The site on this bacterial plasmid stabilization protein posed a problem of mixed chemistry. Its leucines, valines and prolines lay among arginines, lysine and acidic side chains, so a binder had to cover nonpolar surface without stranding charges away from water.

Target sequence: MSYRIELRPAAVRALKKIDHQDRDRIRGAIALLGENPRPPGAKALQGRDGLRVRVGNYRIIYTIDDDVLVIAVVTLGHRRDVYGR

Starting minibinder, 77 residues: MSDEEKNQFMMEAGIEMTQLVRNGLKAGFSFDRLVEEVTKIAKRVGSKYQHMEVANLSKEQVEHWVAAIIDLLIALI

Predicted complex (target, then binder):
Amino acid sequence: MSYRIELRPAAVRALKKIDHQDRDRIRGAIALLGENPRPPGAKALQGRDGLRVRVGNYRIIYTIDDDVLVIAVVTLGHRRDVYGR
Amino acid sequence: MSDEEKNQFMMEAGIEMTQLVRNGLKAGFSFDRLVEEVTKIAKRVGSKYQHMEVANLSKEQVEHWVAAIIDLLIALI
């Protein structure tokens, strides 16, 4: 079952700040989510809707809508910075 | 699967395929050729990490995956 990928504006802005090689790593992981929305290592966020998955030193924060088959990439960033606090 | 193995799976499953698609487009590979090469990578990486959903993706699923990668390469600078 294939999901459509949407990138929220914060995710687009974050990708533009990441160097080319790391962007390719993240692009591949995002594309994989369309075919495997809950891959190994995907974890539910604490205290909010959504999931996170690690790719290298980055985390991708996303939501899944199983009713309309959409994955929304909410944001992403360096894994130490995404959850601050 | 350990946390490091989960990260390696995400890196290998997605990263190799994105770089193959990028390099294949530059080399003039057809869409069918890209699907063939991505299928080989998915089978190898999925089997390596015992992730049989990825190892056993159908041709249609790999086509969708390749199309998504192309869209992400074109739409995201």
């Amino acid at each position: 079952m294939s999901y459509r990928i949407e990138l929220r504006p914060a995710a687009v802005r974050a990708l533009k700040k990441i160097d080319h090689q790391d962007r390719d790593r993240i692009r591949g992981a995002i594309a994989l989510l369309g075919e495997n929305p809950r891959p190994p290592g995907a974890k539910a966020l604490q205290g909010r809707d959504g999931l996170r998955v690690r790719v290298g030193n980055y985390r991708i924060i996303y939501t899944i809508d199983d009713d309309v088959l959409v994955i929304a990439v909410v944001t992403l960033g360096h894994r130490r910075d995404v959850y601050g606090r | 699967m350990s946390d490091e193995e989960k990260n390696q799976f995400m890196m290998e499953a997605g990263i190799e395929m994105t770089q193959l698609v990028r390099n294949g487009l530059k080399a003039g590979f057809s869409f069918d050729r890209l699907v063939e090469e991505v299928t080989k990578i998915a089978k190898r990486v999925g089997s390596k990490y015992q992730h049989m959903e990825v190892a056993n993706l159908s041709k249609e699923q790999v086509e969708h995956w390749v199309a998504a990668i192309i869209d992400l390469l074109i739409a995201l600078i």

All structures were computed, and calculation rather than measurement decided whether an edit strengthened binding, weakened it or left it alone. Each design was made from and compared with the parent sequence, meaning the best binder up to that point. The starting binder could not be placed reliably on the target.

## Design 1: Thr18Lys

Thr18Lys, in the binder's first helix, was disfavored by the calculation. A short side chain with a hydroxyl became long and positively charged. Neither version had a dependable placement, so contacts could not explain the result.

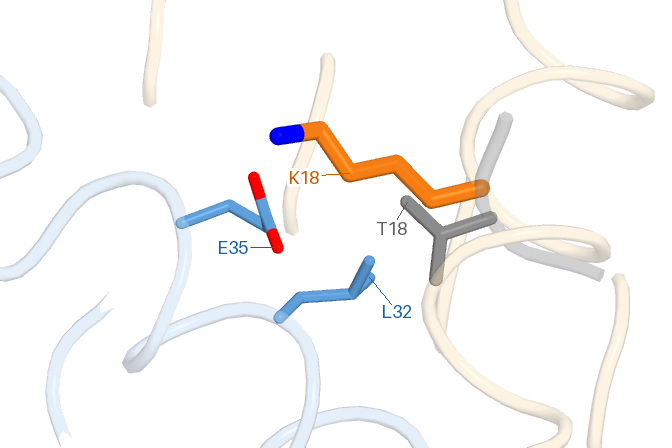
Thr18Lys with the old binder laid onto the new pose, showing the old side chain in gray, the new in orange, and target Leu32 and Glu35 in blue. The close-ups each come from a single predicted structure, whose polar contacts are dashed; the text counts only contacts that most of the models share.

## Design 2: Leu76Met

Leu76Met, in the binder's C-terminal tail, left predicted affinity about the same. Methionine is similar in size to leucine and also nonpolar, which may explain the tolerance. The binding geometry remained uncertain, and the edit was not kept.

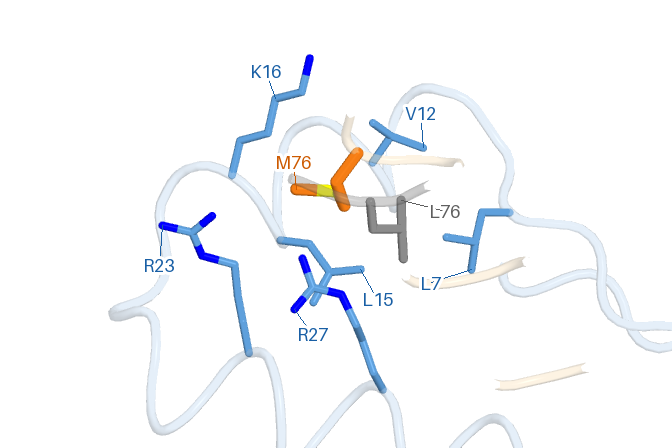
Leu76Met with target Leu7, Val12, Leu15, Lys16, Arg23 and Arg27.

## Design 3: His64Arg

Predicted affinity was lower with His64Arg. In the binder's fourth helix, a compact, mostly neutral ring gave way to a long cation. There were no trustworthy contacts to show why that mattered.

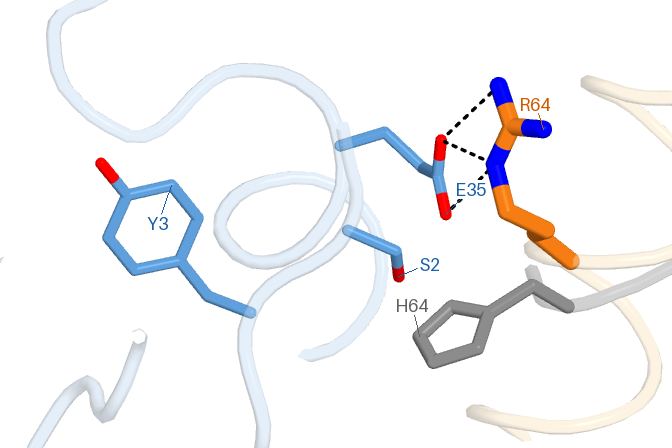
His64Arg with target Ser2, Tyr3 and Glu35.

## Design 4: Thr18Tyr

The calculation disfavored Thr18Tyr. Tyrosine retained a hydroxyl but carried it on a large ring. Together with the lysine result, this hinted at limited room, though the complex was too uncertain to confirm it.

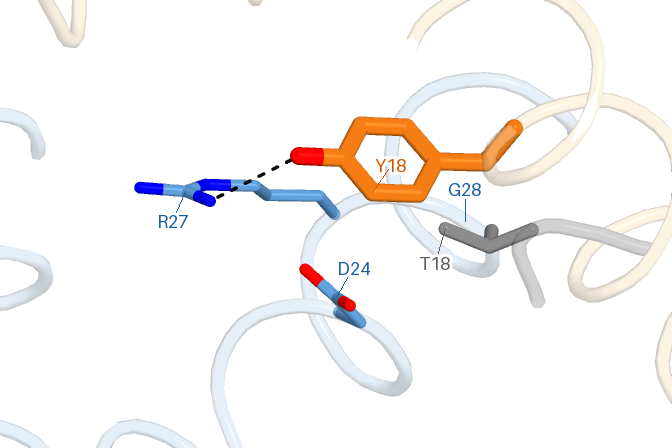
Thr18Tyr with target Asp24, Arg27 and Gly28.

## Design 5: Met1Tyr

Met1Tyr lowered predicted affinity. It exchanged a flexible side chain for an aromatic one at the binder's N-terminus, and the cause of the loss was unclear without a settled interface.

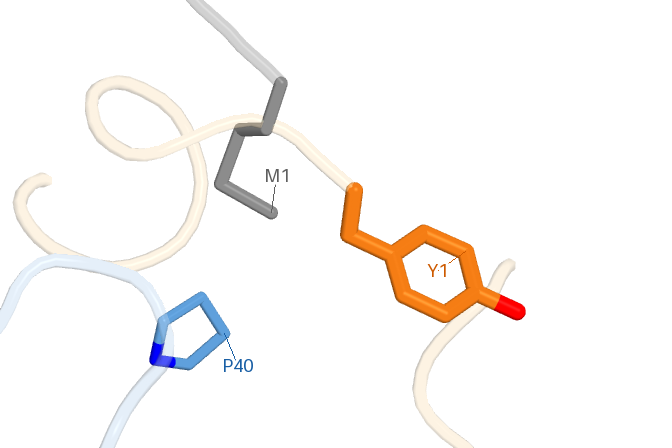
Met1Tyr with target Pro40.

## Design 6: Met10Ile

Met10Ile, in the binder's first helix, was disfavored by the calculation. Both residues are nonpolar, but isoleucine branches near the backbone and has less reach. Shape may have mattered, although no reliable contacts backed that reading.

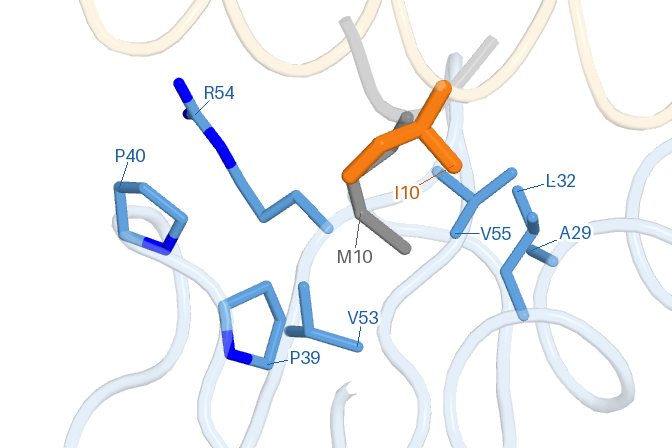
Met10Ile with target Ala29, Leu32, Pro39, Pro40, Val53, Arg54 and Val55.

## Design 7: Asn7Gln and Leu72Trp

Together, Asn7Gln and Leu72Trp gave lower predicted affinity. One lengthened an amide in the first helix, and the other added bulk to the fourth. The docking stayed uncertain, and neither edit could be blamed alone.

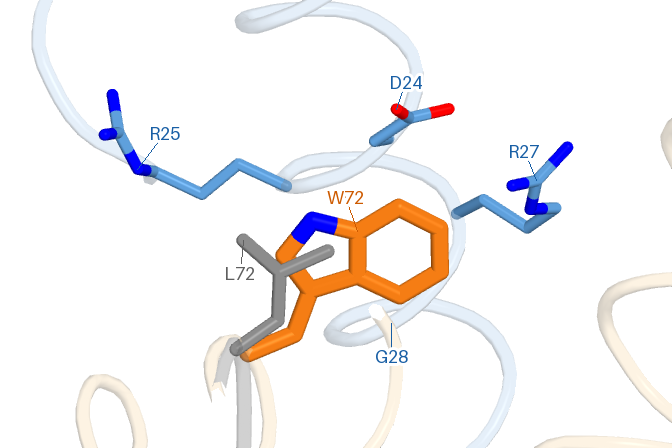
Leu72Trp with target Asp24, Arg25, Arg27 and Gly28, the old binder laid onto the new pose.

## Design 8: Arg22Tyr

Arg22Tyr was disfavored by the calculation. The binder's first helix lost a positive charge and gained an aromatic ring, but neither side chain could be assigned a target partner with confidence.

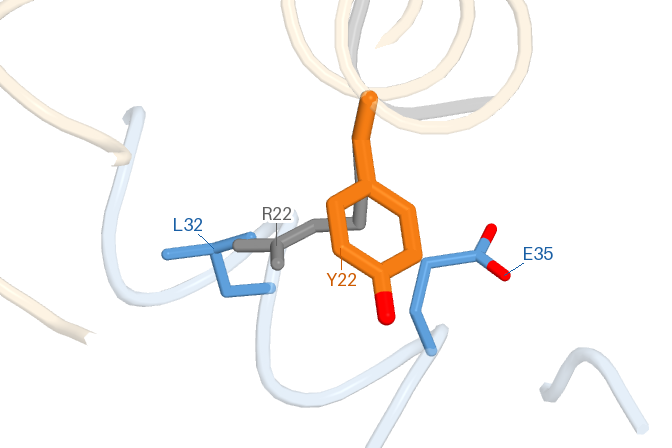
Arg22Tyr with target Leu32 and Glu35, the old binder laid onto the new pose.

## Design 9: Gln19Glu

With Gln19Glu, predicted affinity fell. This first-helix edit nearly preserved shape while adding a negative charge, which suggested an electrostatic cost, although the binder's position remained unresolved.

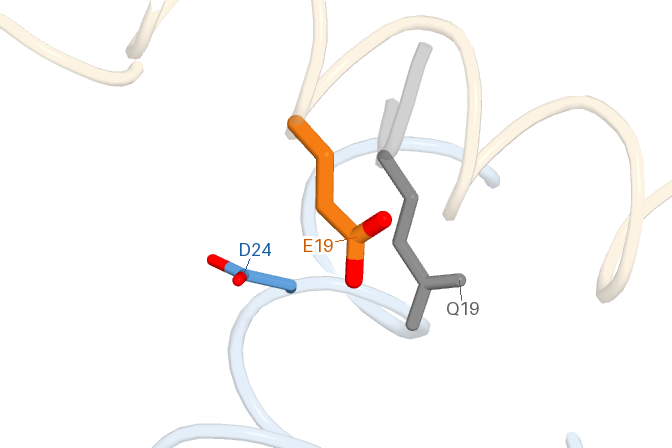
Gln19Glu with target Asp24.

## Design 10: Leu76Trp

The calculation disfavored Leu76Trp. Since methionine had been tolerated at this tail position, the broad, rigid indole may have been too large. No credible complex was available to show a clash.

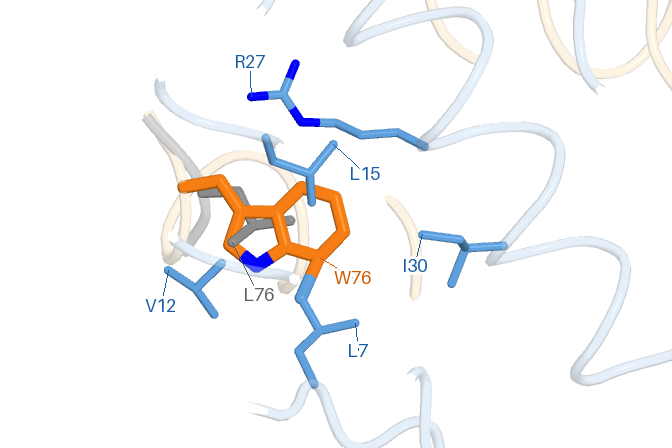
Leu76Trp with target Leu7, Val12, Leu15, Arg27 and Ile30.

## Design 11: Phe9Leu and Leu72Glu

Predicted affinity was lower for Phe9Leu with Leu72Glu. The first helix lost an aromatic ring, and the fourth traded a nonpolar side chain for an acid. Either could have cost packing, but the uncertain models did not distinguish them.

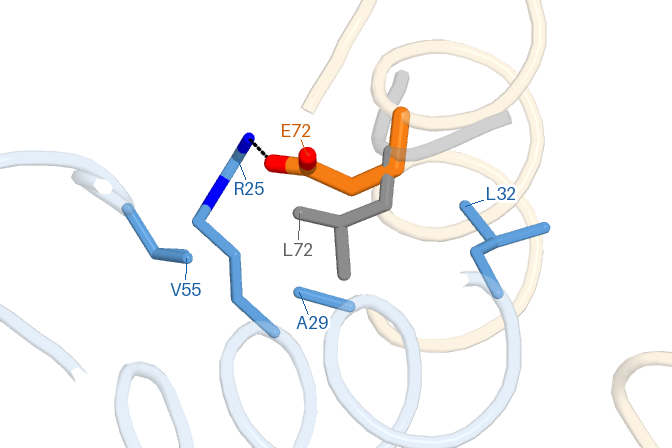
Leu72Glu with target Arg25, Ala29, Leu32 and Val55, the old binder laid onto the new pose.

## Design 12: Thr18Asn and Ile77Asn

The pairing of Thr18Asn and Ile77Asn was disfavored by the calculation. It put small polar amides in the first helix and at the C-terminus, again without interpretable contacts. The starting binder remained the parent sequence.

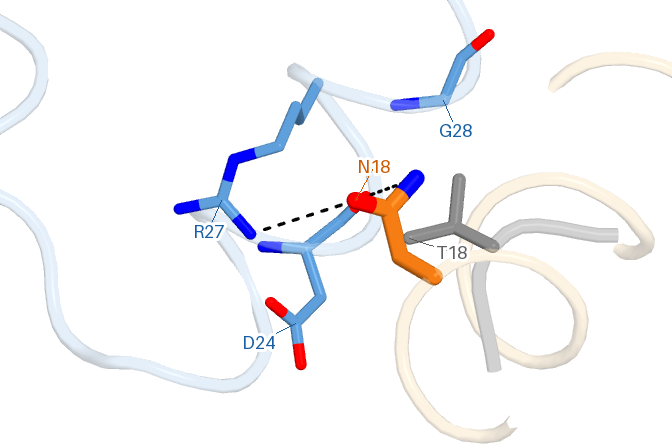
Thr18Asn with target Asp24, Arg27 and Gly28.

## Design 13: His51Tyr

His51Tyr, in a binder loop, gave much higher predicted affinity, and the binder now took up a well-defined position. Tyr51 hydrogen-bonded to target Asn36 and rested against both that residue and target Pro40.

Tyrosine plausibly suited this target loop because its ring could cover proline while its hydroxyl offered a hydrogen bond beyond histidine's reach. This design became the parent sequence.

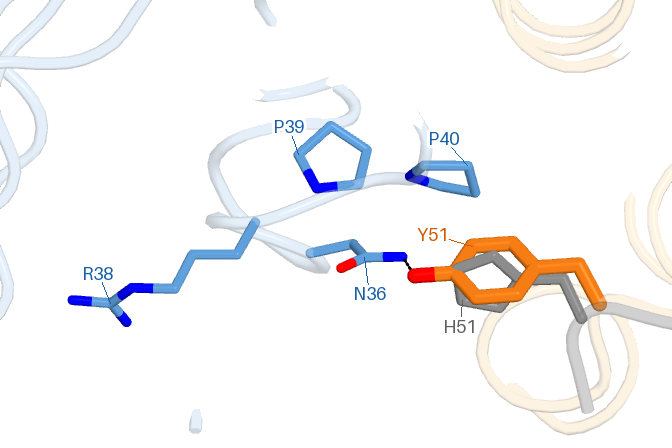
His51Tyr with target Asn36, Arg38, Pro39 and Pro40.

## Design 14: His64Gly

His64Gly was strongly disfavored by the calculation. In the parent sequence, His64 lay against target Ser2 and Glu35 and hydrogen-bonded to the glutamate. With glycine, the binder could no longer be placed reliably.

Glycine removed the side chain and may also have loosened the fourth helix. Arginine's earlier result suggested that a long, helix-friendly side chain was no substitute for the ring either.

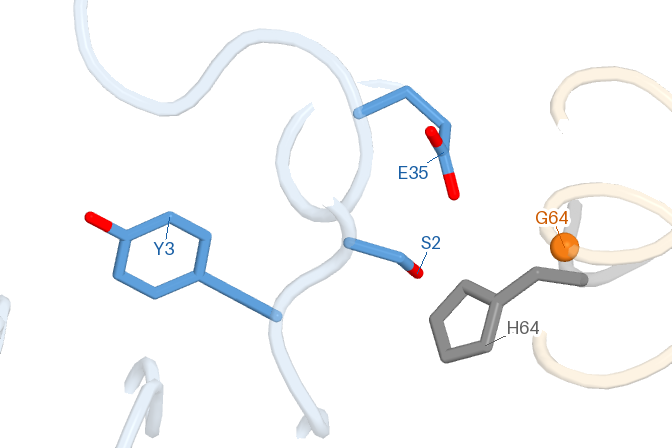
His64Gly with target Ser2, Tyr3 and Glu35.

## Design 15: Phe9Trp and Arg22His

Phe9Trp with Arg22His gave far lower predicted affinity. Binder Phe9 had nestled against target Leu32 and Pro40, while binder Arg22 had formed a salt bridge with target Asp24, despite the nearby positive charge of target Arg27.

The edited binder had no dependable placement. A crowded ring, a lost salt bridge or both could have been responsible, and neither edit was kept.

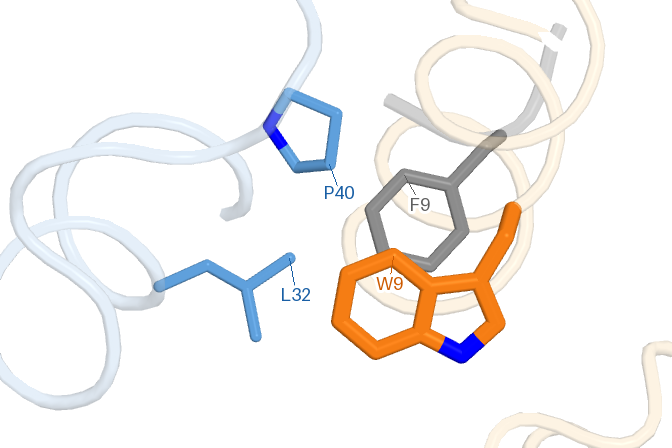
Phe9Trp with target Leu32 and Pro40.

## Design 16: Leu76Val and Ile77Gln

The calculation strongly favored Leu76Val with Ile77Gln. Binder Leu76 had contacted target Leu15, with backbone hydrogen bonds to target Arg23 and Arg27. Val76 fitted against target Val12, Leu15 and Lys16 and kept the bond to Arg27. Where binder Ile77 had only grazed the two arginines, Gln77 made backbone hydrogen bonds to both.

Elsewhere, binder Lys6, Phe9 and Met10 lost their packing against target Gly41, Pro40 and Leu32, respectively. A better-seated tail apparently outweighed those losses, though the credit could not be divided between the edits. Both entered the parent sequence.

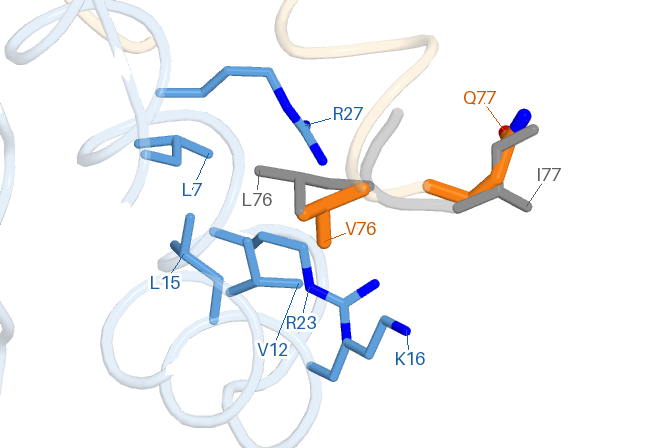
Leu76Val and Ile77Gln with target Leu7, Val12, Leu15, Lys16, Arg23 and Arg27.

## Design 17: Asn7Tyr

Predicted affinity was lower with Asn7Tyr. In the binder's first helix, Asn7 had leaned on target Arg54 and hydrogen-bonded to the backbone of target Gly56. Tyrosine only brushed target Arg54 and Val55, and binder Met10 lost contact with target Pro39 and Val55.

The short amide probably fitted close to the target backbone in a way the ring could not. The parent sequence was retained.

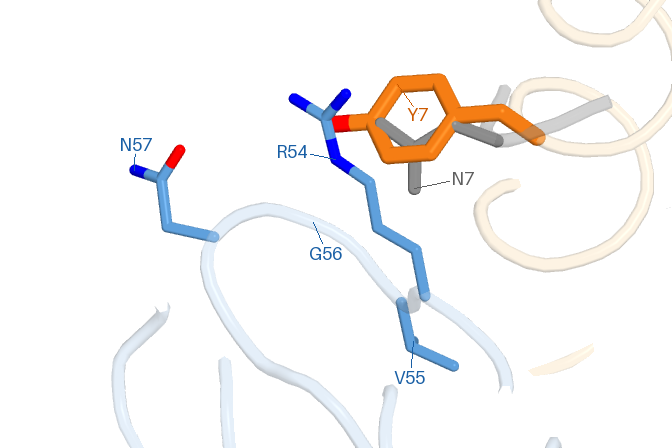
Asn7Tyr with target Arg54, Val55, Gly56 and Asn57.

## Design 18: Thr18Lys

Thr18Lys, now made in the updated parent sequence, was strongly disfavored by the calculation. Binder Thr18 had sat against target Asp24 and hydrogen-bonded to the target backbone at Asp24 and Gly28. With lysine, the binding geometry became uncertain, and threonine was kept.

Such a close approach to a target helix likely required a short hydroxyl-bearing side chain. That reading also fitted the tyrosine result and, less directly, the paired design containing asparagine.

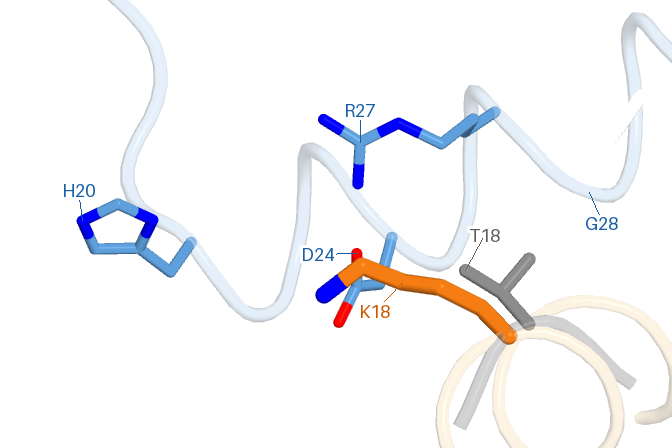
Thr18Lys with target His20, Asp24, Arg27 and Gly28, the variant laid onto the earlier design's pose.

## Design 19: Trp65Val

Trp65Val, in the binder's fourth helix, gave much higher predicted affinity. Trp65 had covered target Ala31 and Leu32 and hydrogen-bonded to the backbone of target Gly28. Valine made only glancing contact with target Ala31, Leu32 and Glu35.

The gains appeared elsewhere. Binder Met10 reached target Val53 while leaving target Pro39, binder Met17 met target Leu32, and binder Val76 added packing against target Arg23. Removing the bulky indole may have let the surrounding surfaces settle together. The edit was kept.

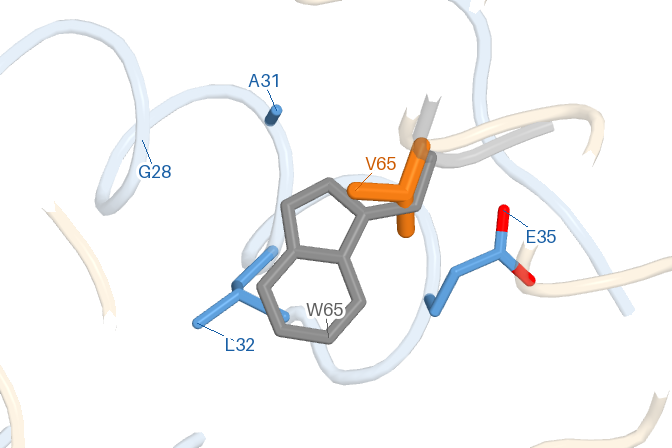
Trp65Val with target Gly28, Ala31, Leu32 and Glu35.

## What this target wants from a binder

Design 19 was the best overall. It carried His51Tyr, Trp65Val, Leu76Val and Ile77Gln, with a confidently modelled interface and far higher predicted affinity than the start.

Final sequence: MSDEEKNQFMMEAGIEMTQLVRNGLKAGFSFDRLVEEVTKIAKRVGSKYQYMEVANLSKEQVEHVVAAIIDLLIAVQ

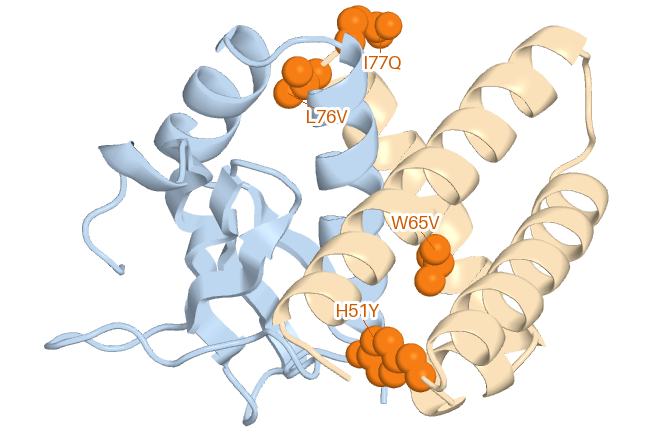
The whole final complex, with the target in pale blue, the binder in pale orange and side chains that differ from the start as orange spheres.

Along the binder's first helix, the predictions favored nonpolar packing flanked by short polar side chains. Flexible Met10 covered target Ala29, Val53 and Val55, and binder Phe9 and Met17 covered target Leu32. On either side, binder Asn7 and Thr18 hydrogen-bonded to the target backbone, and binder Arg22 paired with target Asp24.

Elsewhere in the binder, they favored tyrosine at 51 for target Asn36 and Pro40, histidine at 64 beside target Ser2, and a compact valine at 65. Binder Leu72 supplied packing against target Leu7, Arg27 and Ile30. The tail did best with valine at 76 and glutamine at 77 together, combining a small nonpolar contact with backbone hydrogen bonding to target Arg27.

The predictions argued against bulky side chains at binder positions 7, 18, 65 and 76, and against tyrosine at 1 or 22, isoleucine at 10, glutamate at 19, and glycine or arginine at 64. Even a large residue with good contacts of its own could be worth shrinking when its neighbors stood to pack better.